The target is a YcfL family protein from Shewanella.

Target sequence: MRKLFFILLVGLFLGGCSTNTAGILASSTGDLKIDSPAFAQKVKVDQLKMRGKSGSLEGVATVISKISTDQHLQYKFTWYDGTGFTVDDETQGWQPLTIHGKESKQVRSVAPGTNALWFEFYVREAHSN

Starting minibinder sequence: SEEKKEALVKLMLGLRDYGFEQFEKFEKANPGDDEAIDAFSDALNEALRTALRISPPIMRALQ

Co-folded model of the target and the binder:
């Protein structure tokens, strides 16, 4: 059974600790995908909105804590053009969000350029890397 | 056709821009009427969301 033992050891090293944290993915088109029911018991994302701001547009996400303790989350906005390609904003990445028990917080992202038509919002538990 | 797809994208961008232009005018014309401003914003977002939801089936049909 040495070969099975080596396969298990290699699998452990290759599998590594996954950095994929289950979260909630929402779209400004109204779609919602929940990767983890457990996370959805702790966090809710309201319907995403756009608003005008002096010649530019902003995406708005409202994150709601469903539990009584503090949570350390991270979130990201991704913008898309009308053909479905990302409108690259290389300054946009995972941002920290600390939310207190039962608190609602709004976070915002300025639409990059004039061709960004819709966006996705992903929120998950923060992790150290 | 690519021309029809580009026209649909242009239409969607135009509707978005027109909608938020009208919202800004409404907001400026009705300062402090938060109930009316919020109702306009909600209606605009719902209309844009609906347009975005129907866009993928139309895009597929335009192939």
């Amino acid at each position: 059974m040495r070969k099975l033992f080596f396969i298990l050891l290699v699998g452990l090293f290759l599998g590594g600790c996954s950095t994929n944290t289950a979260g909630i993915l929402a779209s400004s088109t109204g779609d919602l995908k929940i990767d983890s029911p457990a996370f959805a018991q702790k966090v809710k994302v309201d319907q995403l909105k756009m608003r005008g701001k002096s010649g530019s547009l902003e995406g708005v996400a409202t994150v709601i804590s469903k539990i009584s303790t503090d949570q350390h989350l991270q979130y990201k906005f991704t913008w898309y053009d009308g053909t479905g390609f990302t409108v690259d904003d290389e300054t946009q990445g995972w941002q920290p969000l600390t939310i207190h028990g039962k608190e609602s917080k709004q976070v915002r992202s300025v639409a990059p350029g004039t061709n960004a038509l819709w966006f996705e919002f992903y929120v998950r538990e923060a992790h150290s890397n | 056709s690519e021309e029809k797809k580009e026209a649909l994208v242009k239409l969607m961008l135009g509707l978005r821009d027109y909608g938020f232009e009208q919202f800004e005018k409404f907001e400026k014309a009705n300062p402090g009427d938060d109930e009316a401003i919020d109702a306009f914003s909600d209606a605009l977002n719902e209309a844009l969301r609906t347009a975005l939801r129907i866009s993928p089936p139309i895009m597929r049909a335009l192939q």

All structures and binding effects described here are predictions, not measurements.

Problem: What does V9P+L13K, in the binder's first helix, do to the starting design?

Solution: Predicted affinity is much lower, so the starting design remains the current lead. Before the change, Val9 rests against target Gly82, and Leu13 against target Asn115 and Leu117. The mutant cannot be placed reliably on the target. Proline may disrupt the helix, and lysine may be poorly suited to a hydrophobic contact.

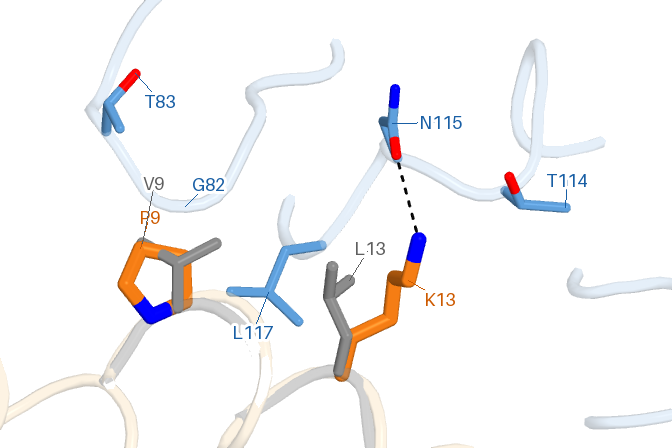
V9P+L13K near target Gly82, Asn115 and Leu117, with old side chains gray, new ones orange and target residues blue. Each close-up shows one of several predicted models, with close polar atoms joined by dashes; a bond that most other predictions lack is treated as absent in the text.

Problem: How does L13Y+F20D, also in the first helix, compare?

Solution: It comes out behind in the prediction. Tyr13 adds hydrogen bonds to the backbone of target Gly82 and Asn115, while Asp20 trades the ring's packing against target Met50, Arg51 and Leu57 for hydrogen bonds to Ser54. The binder shifts, and its Asp42 loses a salt bridge to target Lys49. The new polar contacts apparently cannot repay these losses.

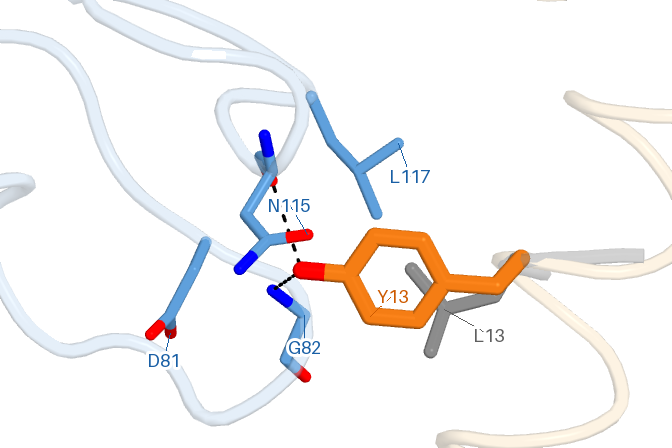
L13Y beside target Gly82, Asn115 and Leu117, with the old binder overlaid on the new pose.

Problem: What follows from E24D+M59Y, one replacement in each helix?

Solution: The pair is predicted to be tolerated, but is not kept. The shorter Asp24 loses glutamate's hydrogen bond to the backbone of target Ser54, and Tyr59 only grazes target Asp31. Binder Arg53 gains a salt bridge to that aspartate, perhaps offsetting the loss.

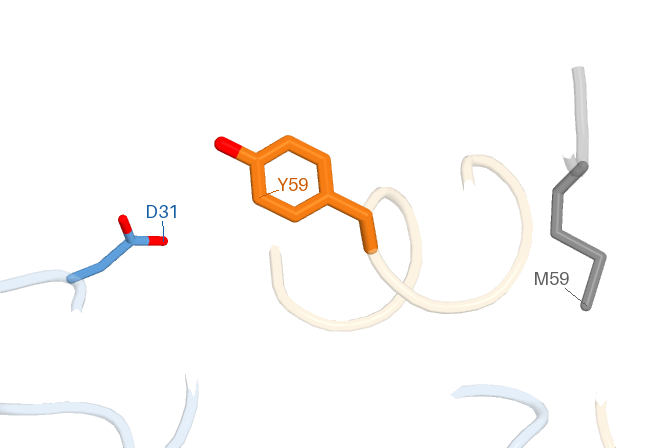
M59Y near target Asp31, with the old binder overlaid on the new pose.

Problem: How does S41D+L52N, in the second helix, fare?

Solution: Predicted affinity is higher, and this mutant becomes the current lead. Leu52 packs against target Thr29, Leu117 and Trp118; Asn52 keeps the tryptophan contact and hydrogen-bonds to the Leu117 backbone. Asp41 brushes target Lys49 and Met50, where serine made no lasting contact. Either the backbone bond or a negative charge near lysine could explain the gain.

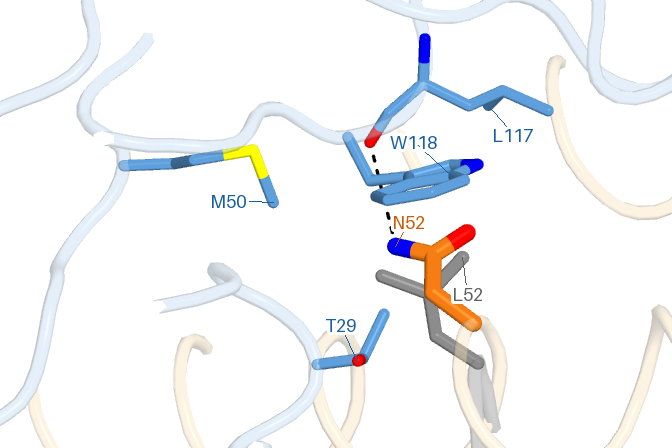
L52N among target Thr29, Leu117 and Trp118.

Problem: What happens with two serines in the first helix, L13S+E24S?

Solution: They are predicted to be severely damaging. Ser13 hardly reaches target Leu117 and loses leucine's contact with Asn115. Binder Glu24 only skims the target in the current lead, so the missing bulk at position 13 is the likelier cause.

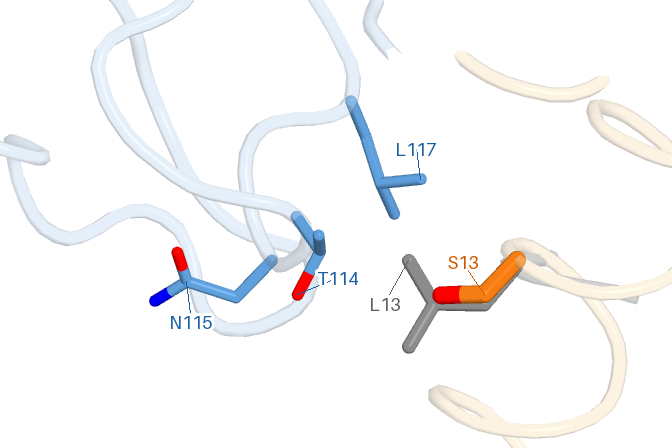
L13S facing target Asn115 and Leu117.

Problem: What is the effect of R16E+M59L, which spans both helices?

Solution: This mutant falls far behind in the prediction. In the current lead, Arg16 hydrogen-bonds to the backbone of target Thr114 and Ala116 and lies against Leu117, whereas binder Met59 scarcely meets the target. No dependable bound arrangement emerges for the mutant. Glutamate cannot donate hydrogen bonds to backbone carbonyls, which makes it the main suspect.

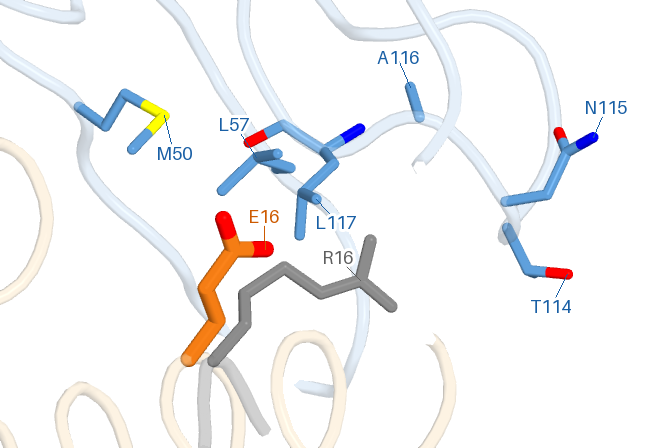
R16E near target Thr114, Ala116 and Leu117.

Problem: What does K25R+P56M, again one replacement per helix, change?

Solution: It is predicted to be advantageous, and both replacements are carried forward. Position 25 stays clear of the target, while Met56, unlike proline, lightly touches target Gly82, Thr83, Gly84 and Trp118. Binder Asp41 gains a salt bridge to target Arg51, and binder Met59 settles against target Thr83. Removing proline may let the second helix fit better, although neither replacement is tested alone.

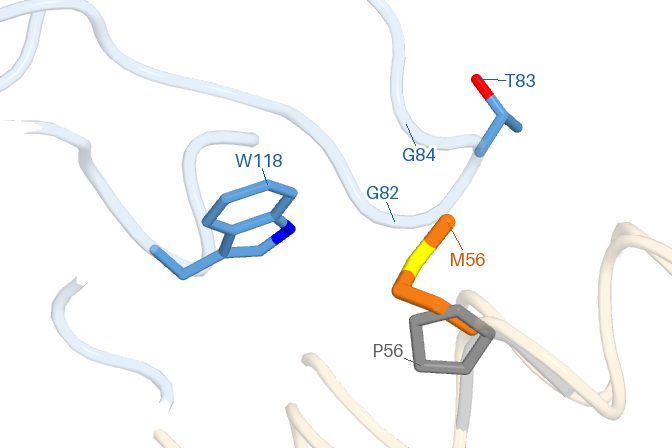
P56M beside target Gly82, Thr83, Gly84 and Trp118.

Problem: Where does V9T+R49N stand against the current lead?

Solution: Its predicted affinity is lower. In the second helix, Arg49 lies across target Thr29 and Gly30 and bonds to the backbone of target Leu48; the shorter Asn49 engages target Ser28 instead. In the first helix, Thr9 meets target Gly82 more loosely than valine does. Both changes could contribute.

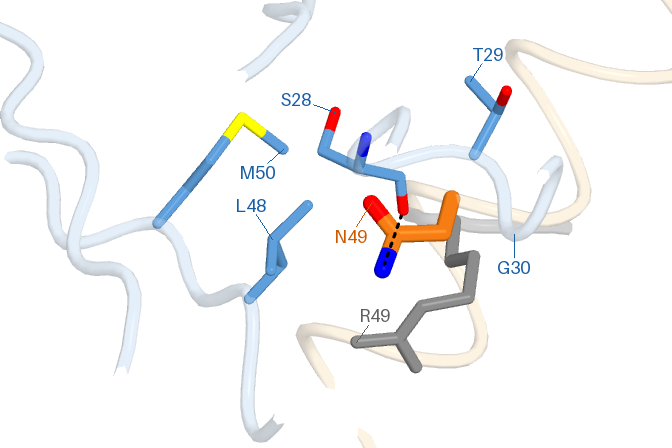
R49N with target Ser28, Thr29, Gly30 and Leu48.

Problem: What comes of R53N+M59T, late in the second helix?

Solution: The pair is predicted to be damaging. Asn53 bonds to the backbone of target Thr29, which arginine only brushes, and Thr59 exchanges methionine's packing on target Thr83 for a backbone bond to Gly82. Target Trp118 loses contact with binder Asn52 but gains binder Met56. These contacts do not readily explain the decline.

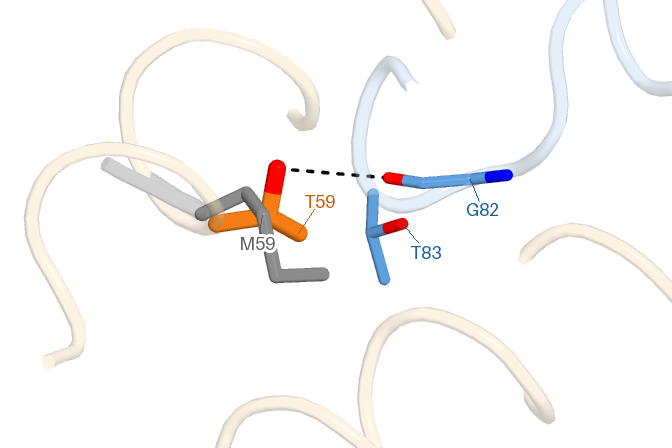
M59T next to target Gly82 and Thr83.

Problem: Does adding a hydroxyl in the first helix, through F20Y, matter?

Solution: Predicted affinity is about unchanged, and Phe20 stays. Tyrosine preserves the ring's contacts with target Arg51, Gly52 and Leu57, though not Met50. Binder Phe23 gains a contact with target Arg51, while a few others lapse. The site seems to accept either ring.

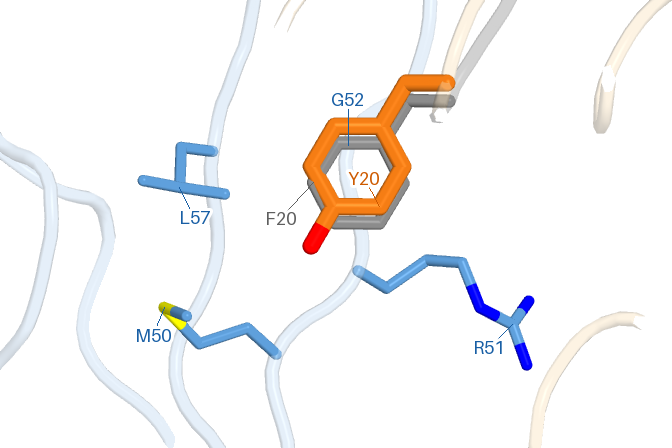
F20Y by target Met50, Arg51, Gly52 and Leu57.

Problem: How does the design respond to N52Y+R53L in the second helix?

Solution: It comes out far behind in the prediction. Tyr52 contacts target Thr29, Leu117 and Trp118 and hydrogen-bonds to the tryptophan, but gives up asparagine's bond to the Leu117 backbone. Leu53 rests on target Thr29. Binder Leu48, Arg49 and Met59 each lose a contact, suggesting that the new side chains fit at their neighbors' expense.

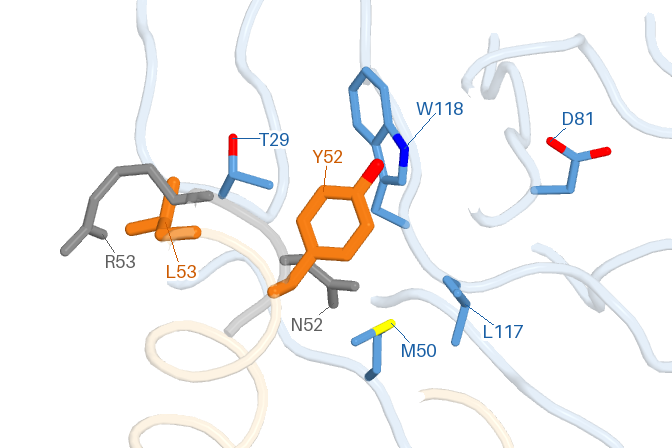
N52Y+R53L around target Thr29, Leu117 and Trp118.

Problem: What about a tyrosine in each helix, R16Y+M56Y?

Solution: Affinity is predicted to be lower. Tyr16 lies against target Met50, Leu57 and Leu117 and bonds to the Leu117 backbone, but arginine's bonds to target Thr114 and Ala116 disappear. Tyr56 leans on target Trp118. Binder Leu13 also loses target Asn115, so a looser hold on that loop may be responsible.

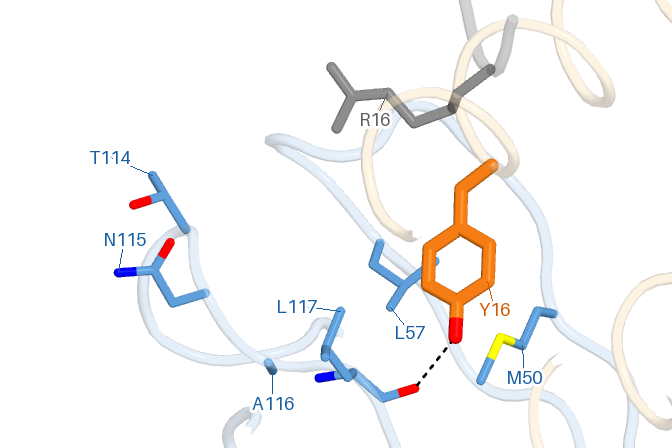
R16Y among target Met50, Leu57, Thr114, Ala116 and Leu117.

Problem: What does L48K+R49A do in the middle of the second helix?

Solution: The prediction puts it far behind. Lys48 replaces leucine's packing on target Met50 with a backbone hydrogen bond. Ala49 still touches target Thr29, but no longer reaches Gly30 or the backbone of target Leu48. Binder Phe20 also loses target Met50, so uncovering this hydrophobic side chain may add to the cost of removing arginine.

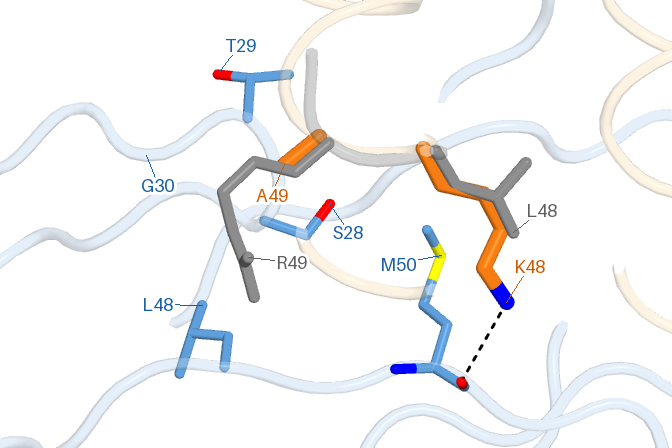
L48K+R49A opposite target Thr29, Gly30, Leu48 and Met50.

Problem: What is the result of P57K, near the end of the second helix?

Solution: This mutant comes out ahead in the prediction and becomes the current lead. Neither proline nor lysine makes a lasting target contact here, but neighboring Met56 now packs against target Trp118. The benefit is probably indirect, perhaps from freeing the backbone of proline's constraint.

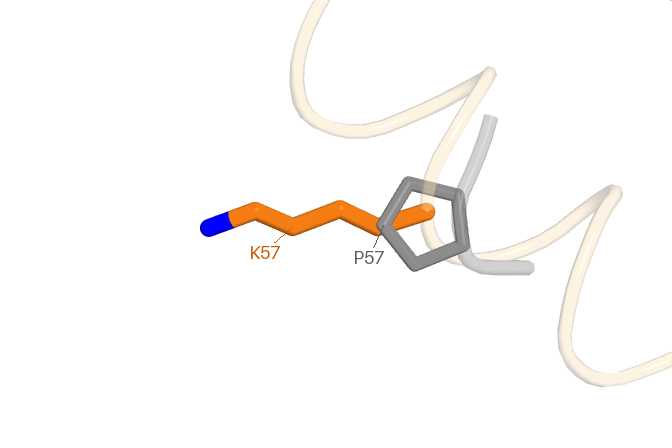
P57K, with no target residue close enough to be drawn.

Problem: How does N45L, earlier in the same helix, perform?

Solution: It is predicted to be strongly damaging. Asn45 lies against target Lys49 and hydrogen-bonds to the Met50 backbone. Leucine touches both residues, but its side chain cannot form that bond. Binder Asp42 also loses its salt bridge to target Lys49, and binder Leu48 its contact with target Met50. The amide likely anchors this stretch of helix to the target strand.

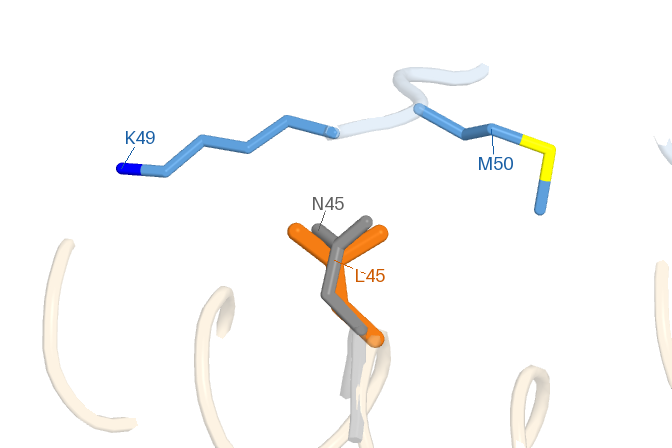
N45L alongside target Lys49 and Met50.

Problem: What happens with V9M+F20R in the first helix?

Solution: Predicted affinity is far lower. Met9 keeps valine's contact with target Gly82. Arg20 retains target Arg51 and Leu57 and bonds to the Gly52 backbone, but target Met50 loses its packing with binder positions 20 and 48. Binder Asn52 also loses its backbone bond. Removal of the aromatic ring is the more plausible cause.

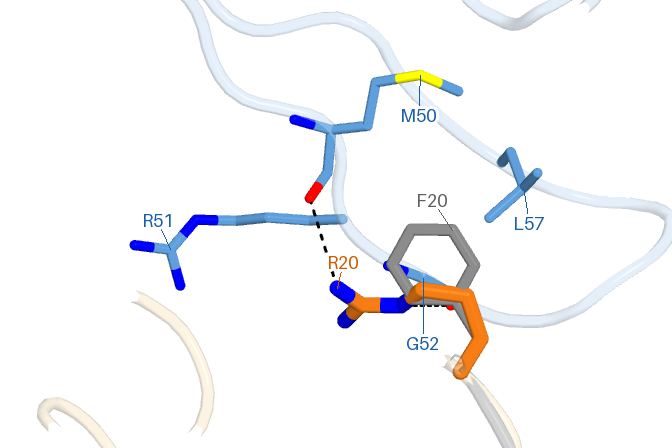
F20R near target Met50, Arg51, Gly52 and Leu57.

The best design carries K25R+S41D+L52N+P56M+P57K. Its predicted affinity is much higher than that of the starting design, and its interface is modelled with confidence.

Final sequence: SEEKKEALVKLMLGLRDYGFEQFERFEKANPGDDEAIDAFDDALNEALRTANRISMKIMRALQ

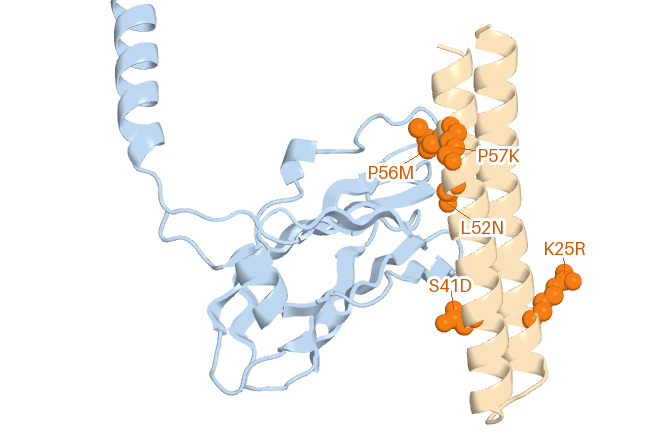
The final complex, with the target pale blue, the binder pale orange and side chains that differ from the start as orange spheres.

Against this target, the predictions favor hydrophobic packing combined with side chains that hydrogen-bond to the target's backbone. On the binder's first helix, that means Met12 and Leu13 against target Leu117, Arg16 reaching the backbone of target Thr114 and Ala116, and an aromatic ring at position 20 over target Arg51 and Leu57.

On the second helix, they favor Asn45 and Asn52 bonding to the backbone of target Met50 and Leu117, respectively. Binder Leu48 covers target Met50, the long Arg49 reaches the backbone of target Leu48, and aspartates at 41 and 42 pair with target Lys49. Methionine at 56 and lysine at 57 are preferred to the original prolines.

The predictions argue against leucine at binder position 45 and, on the evidence of paired replacements, against proline at 9, serine or lysine at 13, an acid at 16, a charge at 20, short side chains at 49 and a large ring at 52. New hydrogen bonds offer no assurance of a predicted gain when they displace existing contacts.